Scientist: The target is a DUF1508 domain-containing protein from unclassified Acidobacteriota, possibly just one domain: MAIHTWRRHHGHDLTANVIVLPAGSYEIAVSHEPSGAVQRGRKAFTRLEAAKAAADDLVRRSFGHTCSIESCGEWMIWSG

The starting binder is a nanobody, numbered sequentially along its chain: EVQLVESGGGLVQAGGSLRLSCVASGIDISNDGMAWYRQPPGNERDWVATIFGSATFYADSVKGRFTVSRDNAKNTLYLQMNSLEPEDTATYYCWDIEYDIWGQGTLVTVSS

Computed backbone of the complex, before any changes:
Amino acid sequence: MAIHTWRRHHGHDLTANVIVLPAGSYEIAVSHEPSGAVQRGRKAFTRLEAAKAAADDLVRRSFGHTCSIESCGEWMIWSG
Amino acid sequence: EVQLVESGGGLVQAGGSLRLSCVASGIDISNDGMAWYRQPPGNERDWVATIFGSATFYADSVKGRFTVSRDNAKNTLYLQMNSLEPEDTATYYCWDIEYDIWGQGTLVTVSS
């Protein structure tokens, strides 16, 4: 069964991730493609827009990055 | 109990160096994203550096002067600070991103 993930590119090869769970909930992560590193958030969300906001915030807090300075991608759904 | 404890702060003259340590207990930080923040007197916390997997990331203001690293055998995160400037004066905090845990901070004062 495919895992659906919403992804948004941030600067520095960082990606905000929202992982769609079968029970209608969402988990978040940040990933760094060149190193393969993944850092998950520990909180589950019941609303997609809250999860997206939290995933973006995780990147900002973890790496000091803001999309207002660099062009970030749009949120896109991905099947793995 | 889970704790992060920073140490190594102190008074140093401009141009000097310090190494900060952040010792973790109750959790294993070996594979966690870890960050350093600093809070200058009367200002908000600012991001300084992050270690994430094998990659390191730095604020522009510290690039080339500061190095973040960790020693997994000692469950310890480090910040090597060289060529210190008075504007580096701040309380420095370590942050474990996965567990969302902060240390209590260690004060660095850089005199001119």

How does it sit?

Colleague: Every structure and outcome here is computed; nothing was made or measured. The binder's CDR2 and framework residues Tyr37 and Trp47 meet the target's helical Arg61, Ser62 and Phe63. CDR2 also covers target strands carrying His32 and Ala37 to Gln39. CDR1 touches the target's Gln39, and CDR3 reaches its Gln39, Arg42, Arg61 and Ser62.

Scientist: In CDR2, Thr50 hydrogen-bonds to the target's Ser62 backbone and packs against Phe63. Does T50D bind more tightly?

Colleague: No, predicted binding is far weaker, and no reliable pose emerges. Aspartate probably puts a charge where threonine offered both a hydroxyl and a nonpolar methyl.

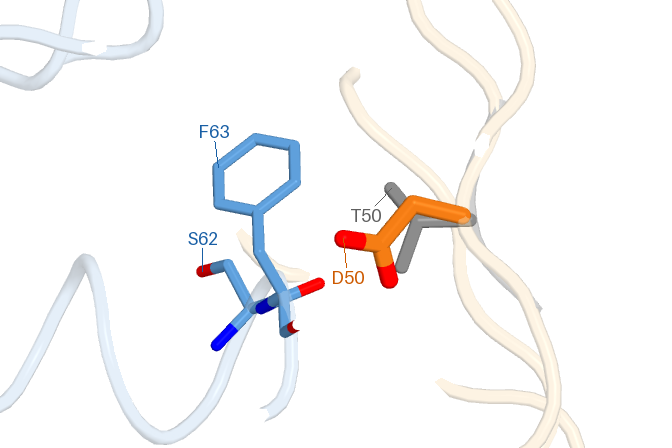
T50D, overlaid on the earlier pose near Ser62 and Phe63, with the old side chain gray, the new one orange and target residues blue. These views use one predicted model apiece and draw its polar contacts as dashes; only those that persist from model to model count as bonds in the text.

Scientist: Phe57, also in CDR2, lies against the target's His32 and Phe63. Would F57N be preferred?

Colleague: No, the starting design is predicted to bind far better. This candidate finds no convincing placement, perhaps because a small amide cannot replace the ring's packing.

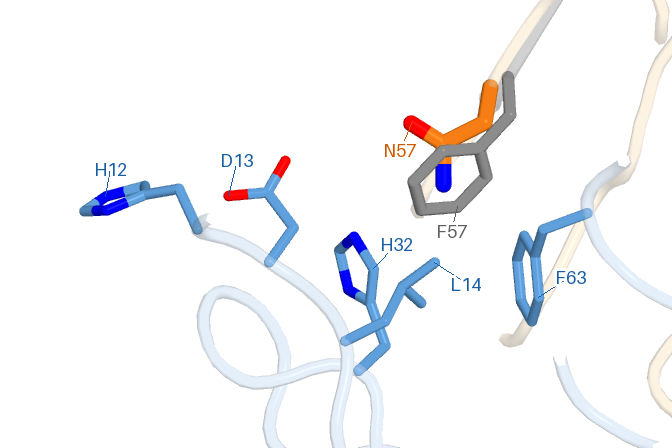
F57N with the target's Leu14, His32 and Phe63.

Scientist: Glu98 in CDR3 hydrogen-bonds to the target's Gln39 and forms a salt bridge with Arg42. Would E98Y bind any differently?

Colleague: Yes, more strongly in the prediction, so it becomes the current lead. Tyr98 gives up both polar links and packs against Arg42, which the binder's Tyr99 largely releases. A ring lying along arginine may be worth more than a salt bridge competing with water.

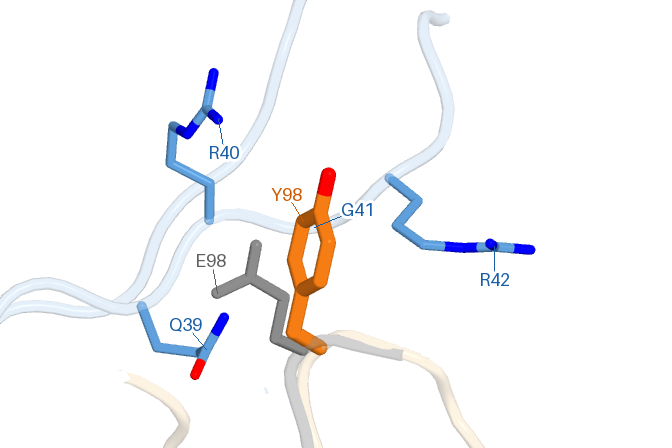
E98Y beside the target's Gln39 to Arg42.

Scientist: Asp28 in CDR1 has no lasting target contact. Does D28T weaken binding?

Colleague: It is predicted to be equivalent. Threonine makes no steady contact either, so the edit is left out.

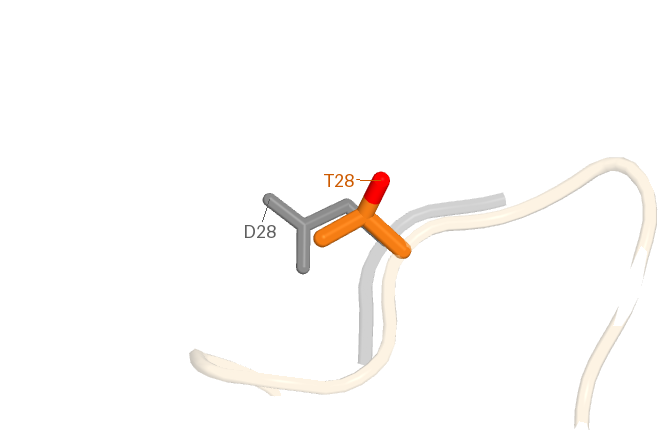
D28T, with no target residue near enough to show.

Scientist: Gly33 in CDR1 hydrogen-bonds through its backbone to the target's Gln39. Can I order G33Y without losing binding?

Colleague: No, expect a large drop. No dependable pose remains. With the backbone so close to the target, there is probably no room for a ring.

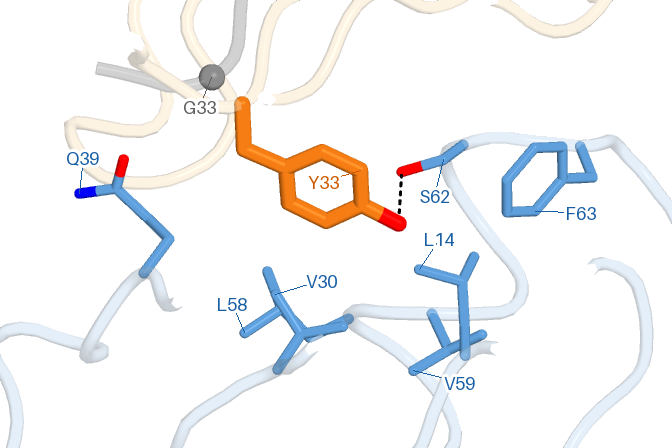
G33Y with the target's Gln39, Leu58, Ser62 and Phe63.

Scientist: Trp95, at the base of CDR3, rests on the target's Arg61 and Ser62. Does W95R push affinity up or down?

Colleague: Down, by the prediction. Arg95 touches Arg61 and hydrogen-bonds to its backbone, but loses Ser62. Giving up the broad ring and bringing positive charges together probably both cost something.

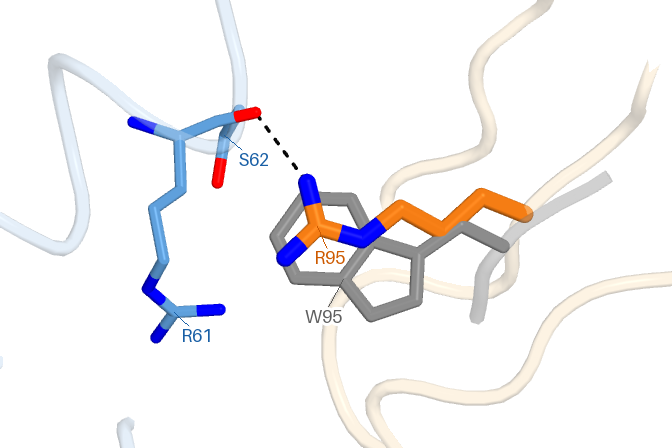
W95R next to the target's Arg61 and Ser62.

Scientist: In the current lead, Phe57 touches the target's Leu14 as well as His32 and Phe63. Does F57Y bind more tightly?

Colleague: No, modelled binding is weaker. Tyr57 gains a hydrogen bond to His32 but loses Leu14, while the binder's Phe52 loses the target's Leu14 and Ser31. Small gains in CDR3 apparently don't compensate. This spot seems to prefer a wholly nonpolar ring.

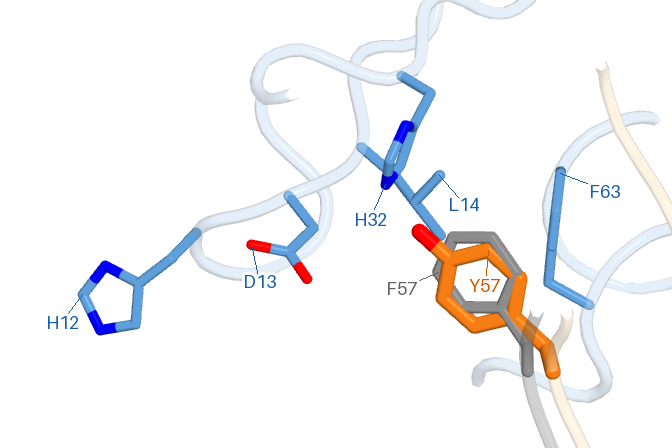
F57Y with the target's Leu14, His32 and Phe63.

Scientist: Given those same Phe57 contacts, would F57N be preferred now that Tyr98 is present?

Colleague: No, the current lead is predicted to bind better. This time there is a pose, but Asn57 keeps only the target's Phe63. The binder's Ala55 picks up His32, and Phe52 and CDR3 change as they did with F57Y. Lost ring packing again looks responsible.

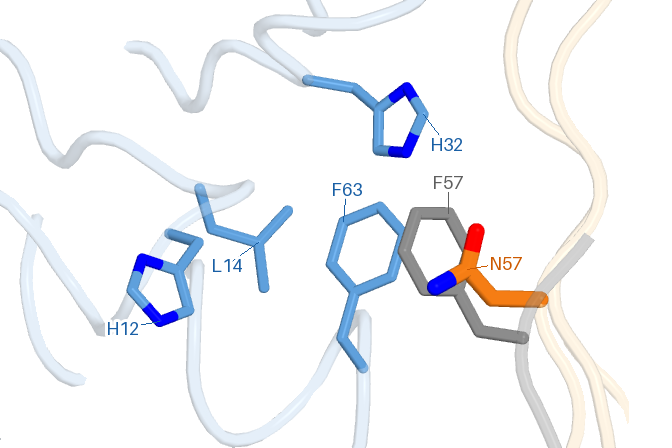
F57N with the target's His12, Leu14, His32 and Phe63.

Scientist: Phe52 in CDR2 touches the target's Leu14, Val30 to His32, Ala37 to Gln39, and Phe63. Would F52Y bind any differently?

Colleague: Yes, far more weakly in the model. Tyr52 hydrogen-bonds to the target's Val30 and Gln39 backbones, yet packing on Leu14, Val30 and Ser31 disappears, and the binder's Phe57 also loses Leu14. The site may be too snug for an added hydroxyl.

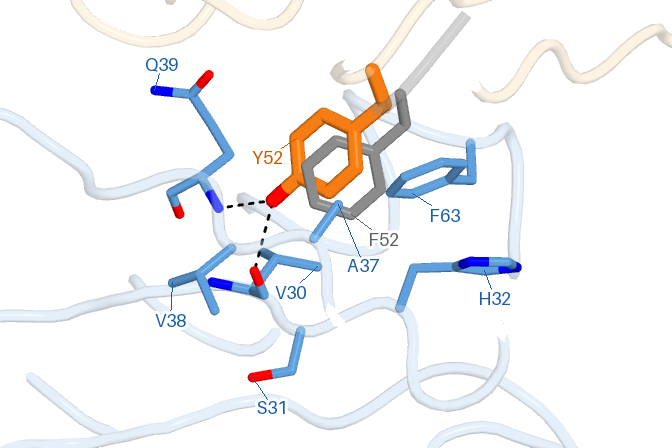
F52Y among the target's Val30 to His32, Ala37 to Gln39, and Phe63.

Scientist: Back to Trp95, lying on the target's Arg61 and Ser62. Does W95E make a weaker binder?

Colleague: Yes, it is predicted to be weaker. Glu95 forms a salt bridge with Arg61 but loses the packing. Since both charges fare worse, tryptophan's broad surface is probably what matters.

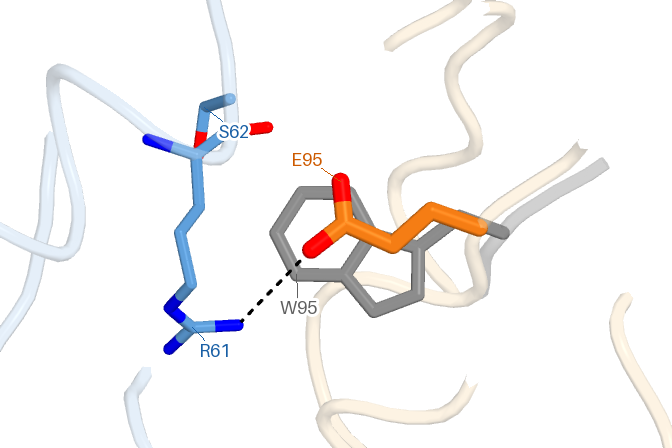
W95E next to the target's Arg61 and Ser62.

Scientist: Tyr99 in CDR3 only grazes the target's Arg42 in the current lead. Can I safely order Y99F?

Colleague: Yes, predicted binding holds steady. Phe99 hydrogen-bonds to Arg42 through its backbone, and the hydroxyl seems dispensable. With no gain, Tyr99 stays.

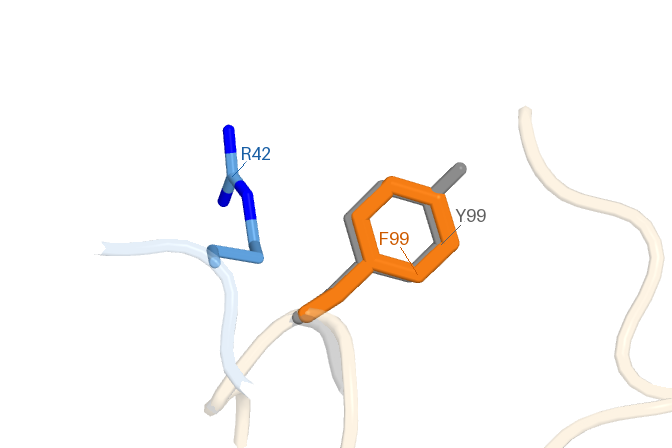
Y99F beside the target's Arg42.

Scientist: Take Phe52 again, spanning both target strands plus Leu14 and Phe63. Which way does F52L move affinity?

Colleague: Up, in the prediction, and this candidate becomes the current lead. Leu52 touches only the target's Ala37, Val38 and Gln39, and the binder's Phe57 loses Leu14. However, its Trp47 now packs on the target's Ser62, Tyr98 on Gly41 and Tyr99 on Arg42. A smaller nonpolar side chain may let the binder settle better, which fits the poor result with larger tyrosine.

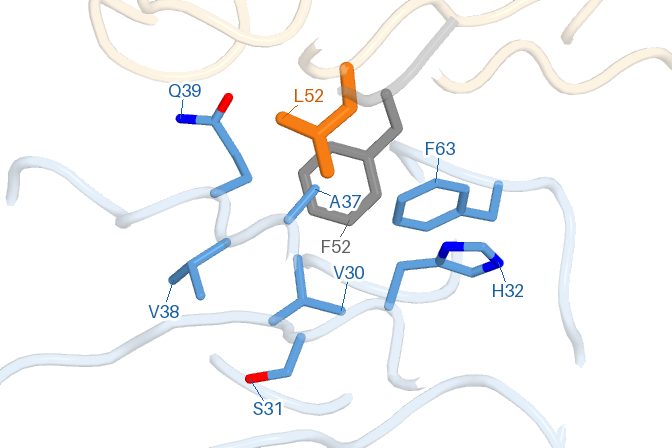
F52L with the target's His32, Ala37 to Gln39, and Phe63.

Scientist: Asp32 in CDR1 just brushes the target's Gln39. Does D32Y bind more tightly?

Colleague: No, predicted binding is essentially unchanged. Tyrosine reaches Gln39 no better, so Asp32 stays.

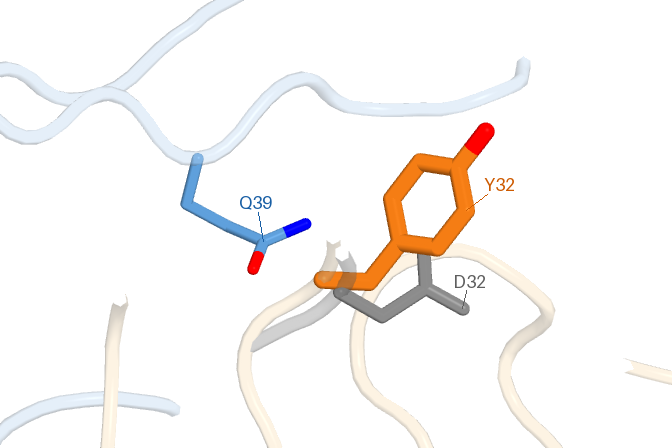
D32Y near the target's Gln39.

Scientist: Ala55 in CDR2 skims the target's His32 and Ser35. Would A55V be preferred?

Colleague: Neither is predicted to bind better. Valine's contact is just as faint, probably because this is the rim of the interface. Ala55 remains.

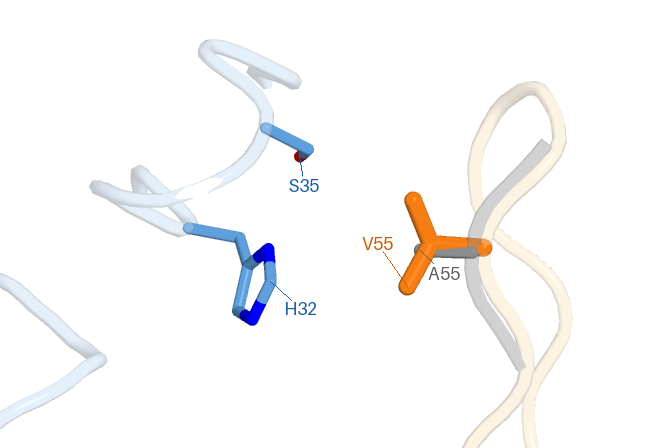
A55V near the target's His32 and Ser35.

Scientist: Ile29 in CDR1 makes no consistent target contact. Would I29F change binding?

Colleague: Essentially not, in the model. The larger ring finds no steady partner on the target and isn't carried forward.

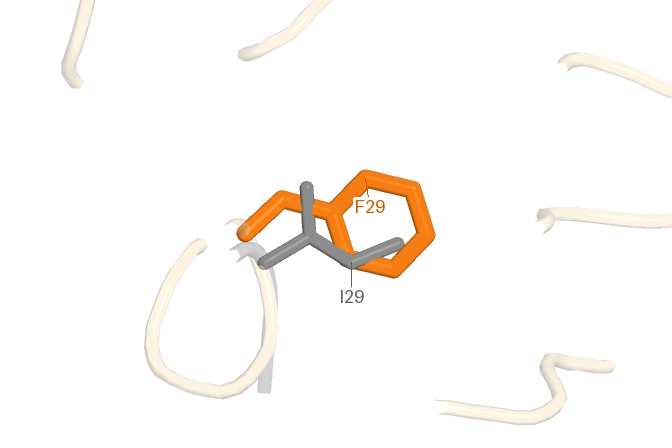
I29F, with no target residue within drawing range.

Scientist: Ile97 in CDR3 packs against the target's Gln39 and Ser62. Does I97S weaken binding?

Colleague: Yes, predicted binding falls. Ser97 keeps Gln39 but loses Ser62. The binder's Trp95 gains that contact, while Trp47 stops packing on Ser62 and Thr50 on the target's Phe63. Isoleucine's bulk probably bridges strand and helix in a way serine cannot.

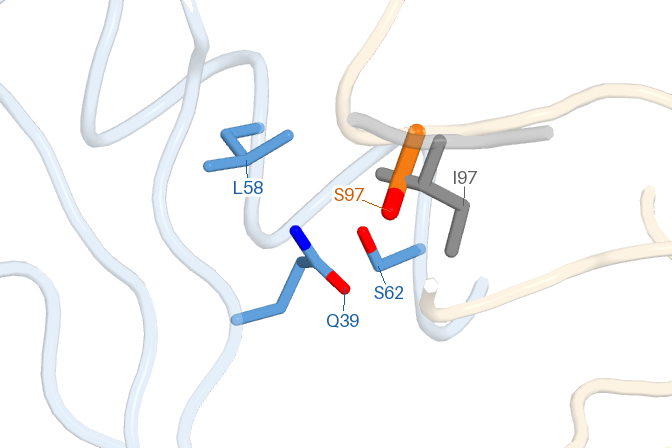
I97S with the target's Gln39, Leu58 and Ser62.

Scientist: Asn31 in CDR1 has no stable hold on the target. Can I order N31D without worry?

Colleague: Yes, binding is expected to hold. Aspartate has no steady contact either, so the current lead keeps Asn31.

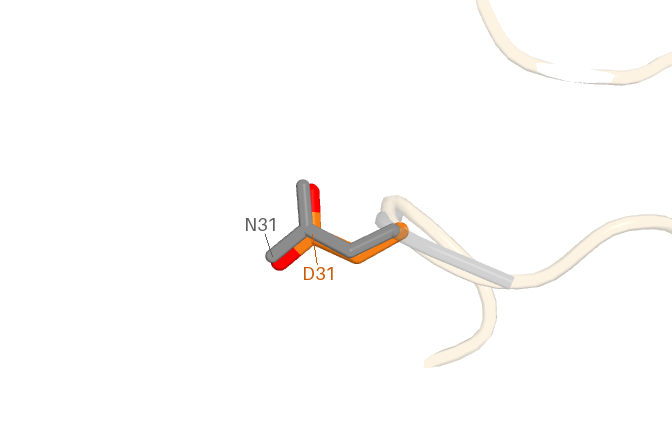
N31D, with no target residue close enough to appear.

Scientist: Return to Gly33 and its backbone bond to the target's Gln39. Does G33K send affinity up or down?

Colleague: Far down in the prediction, with no trustworthy pose. Flexible lysine fares as badly as tyrosine, suggesting too little space, though nothing smaller was tried.

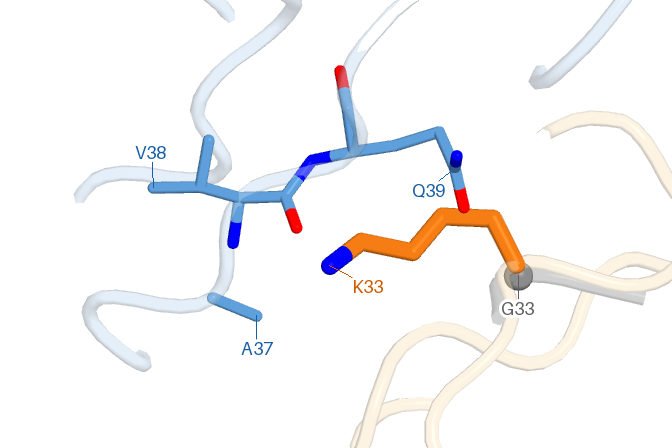
G33K overlaid on the earlier pose, beside the target's Ala37 to Gln39.

Scientist: Gly53 in CDR2 has no regular target contact. Does G53D bind more tightly?

Colleague: No, computed binding is about the same. Asp53 lightly touches the target's Ala37 and Val38, while the binder's Thr50 loses its packing on Phe63. The edit isn't kept.

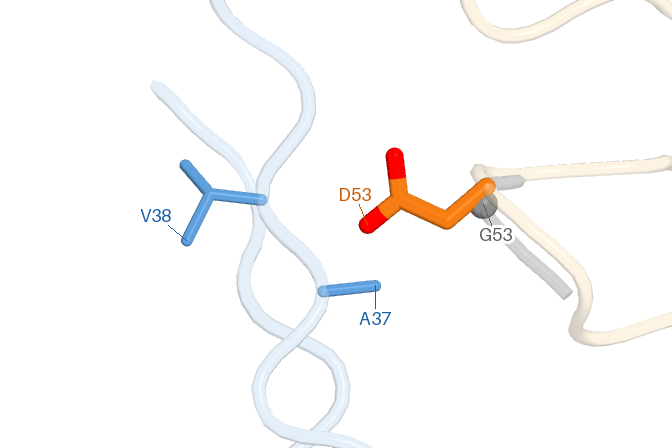
G53D near the target's Ala37 and Val38.

Scientist: Which design comes out best overall?

Colleague: The one carrying E98Y and F52L. It is predicted to bind far better than the start, with moderate confidence in its interface. Its sequence is: EVQLVESGGGLVQAGGSLRLSCVASGIDISNDGMAWYRQPPGNERDWVATILGSATFYADSVKGRFTVSRDNAKNTLYLQMNSLEPEDTATYYCWDIYYDIWGQGTLVTVSS

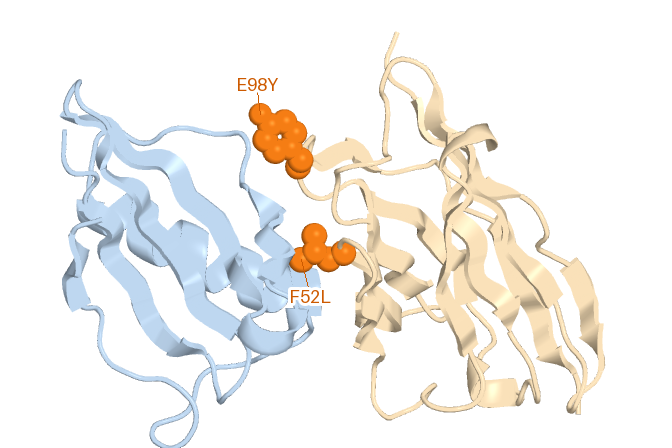
The final complex, with the target pale blue, the binder pale orange and the side chains from E98Y and F52L as orange spheres.

Scientist: So what does this target want from a binder?

Colleague: The predictions favor well-fitted packing over added polar bonds. Against the target's helix, keep Thr50 on Ser62 and Phe63, and Trp95's broad ring on Arg61. The binder's Tyr37, Trp47 and Asp100 also hold that helix, though they were never varied.

Along the strands, the predictions favor compact, nonpolar Leu52 on the target's Ala37 to Gln39, a plain Phe57 ring on His32 and Phe63, and Gly33 beside Gln39. Bulky Ile97 links Gln39 to Ser62, and aromatic Tyr98 covers the target's Arg40 to Arg42 loop.

At binder positions, avoid large side chains at 33, aspartate at 50, either charge at 95, tyrosine at 52, polar replacements at 57 and serine at 97. The edits tried at 28, 29, 31, 32, 53, 55 and 99 make little predicted difference.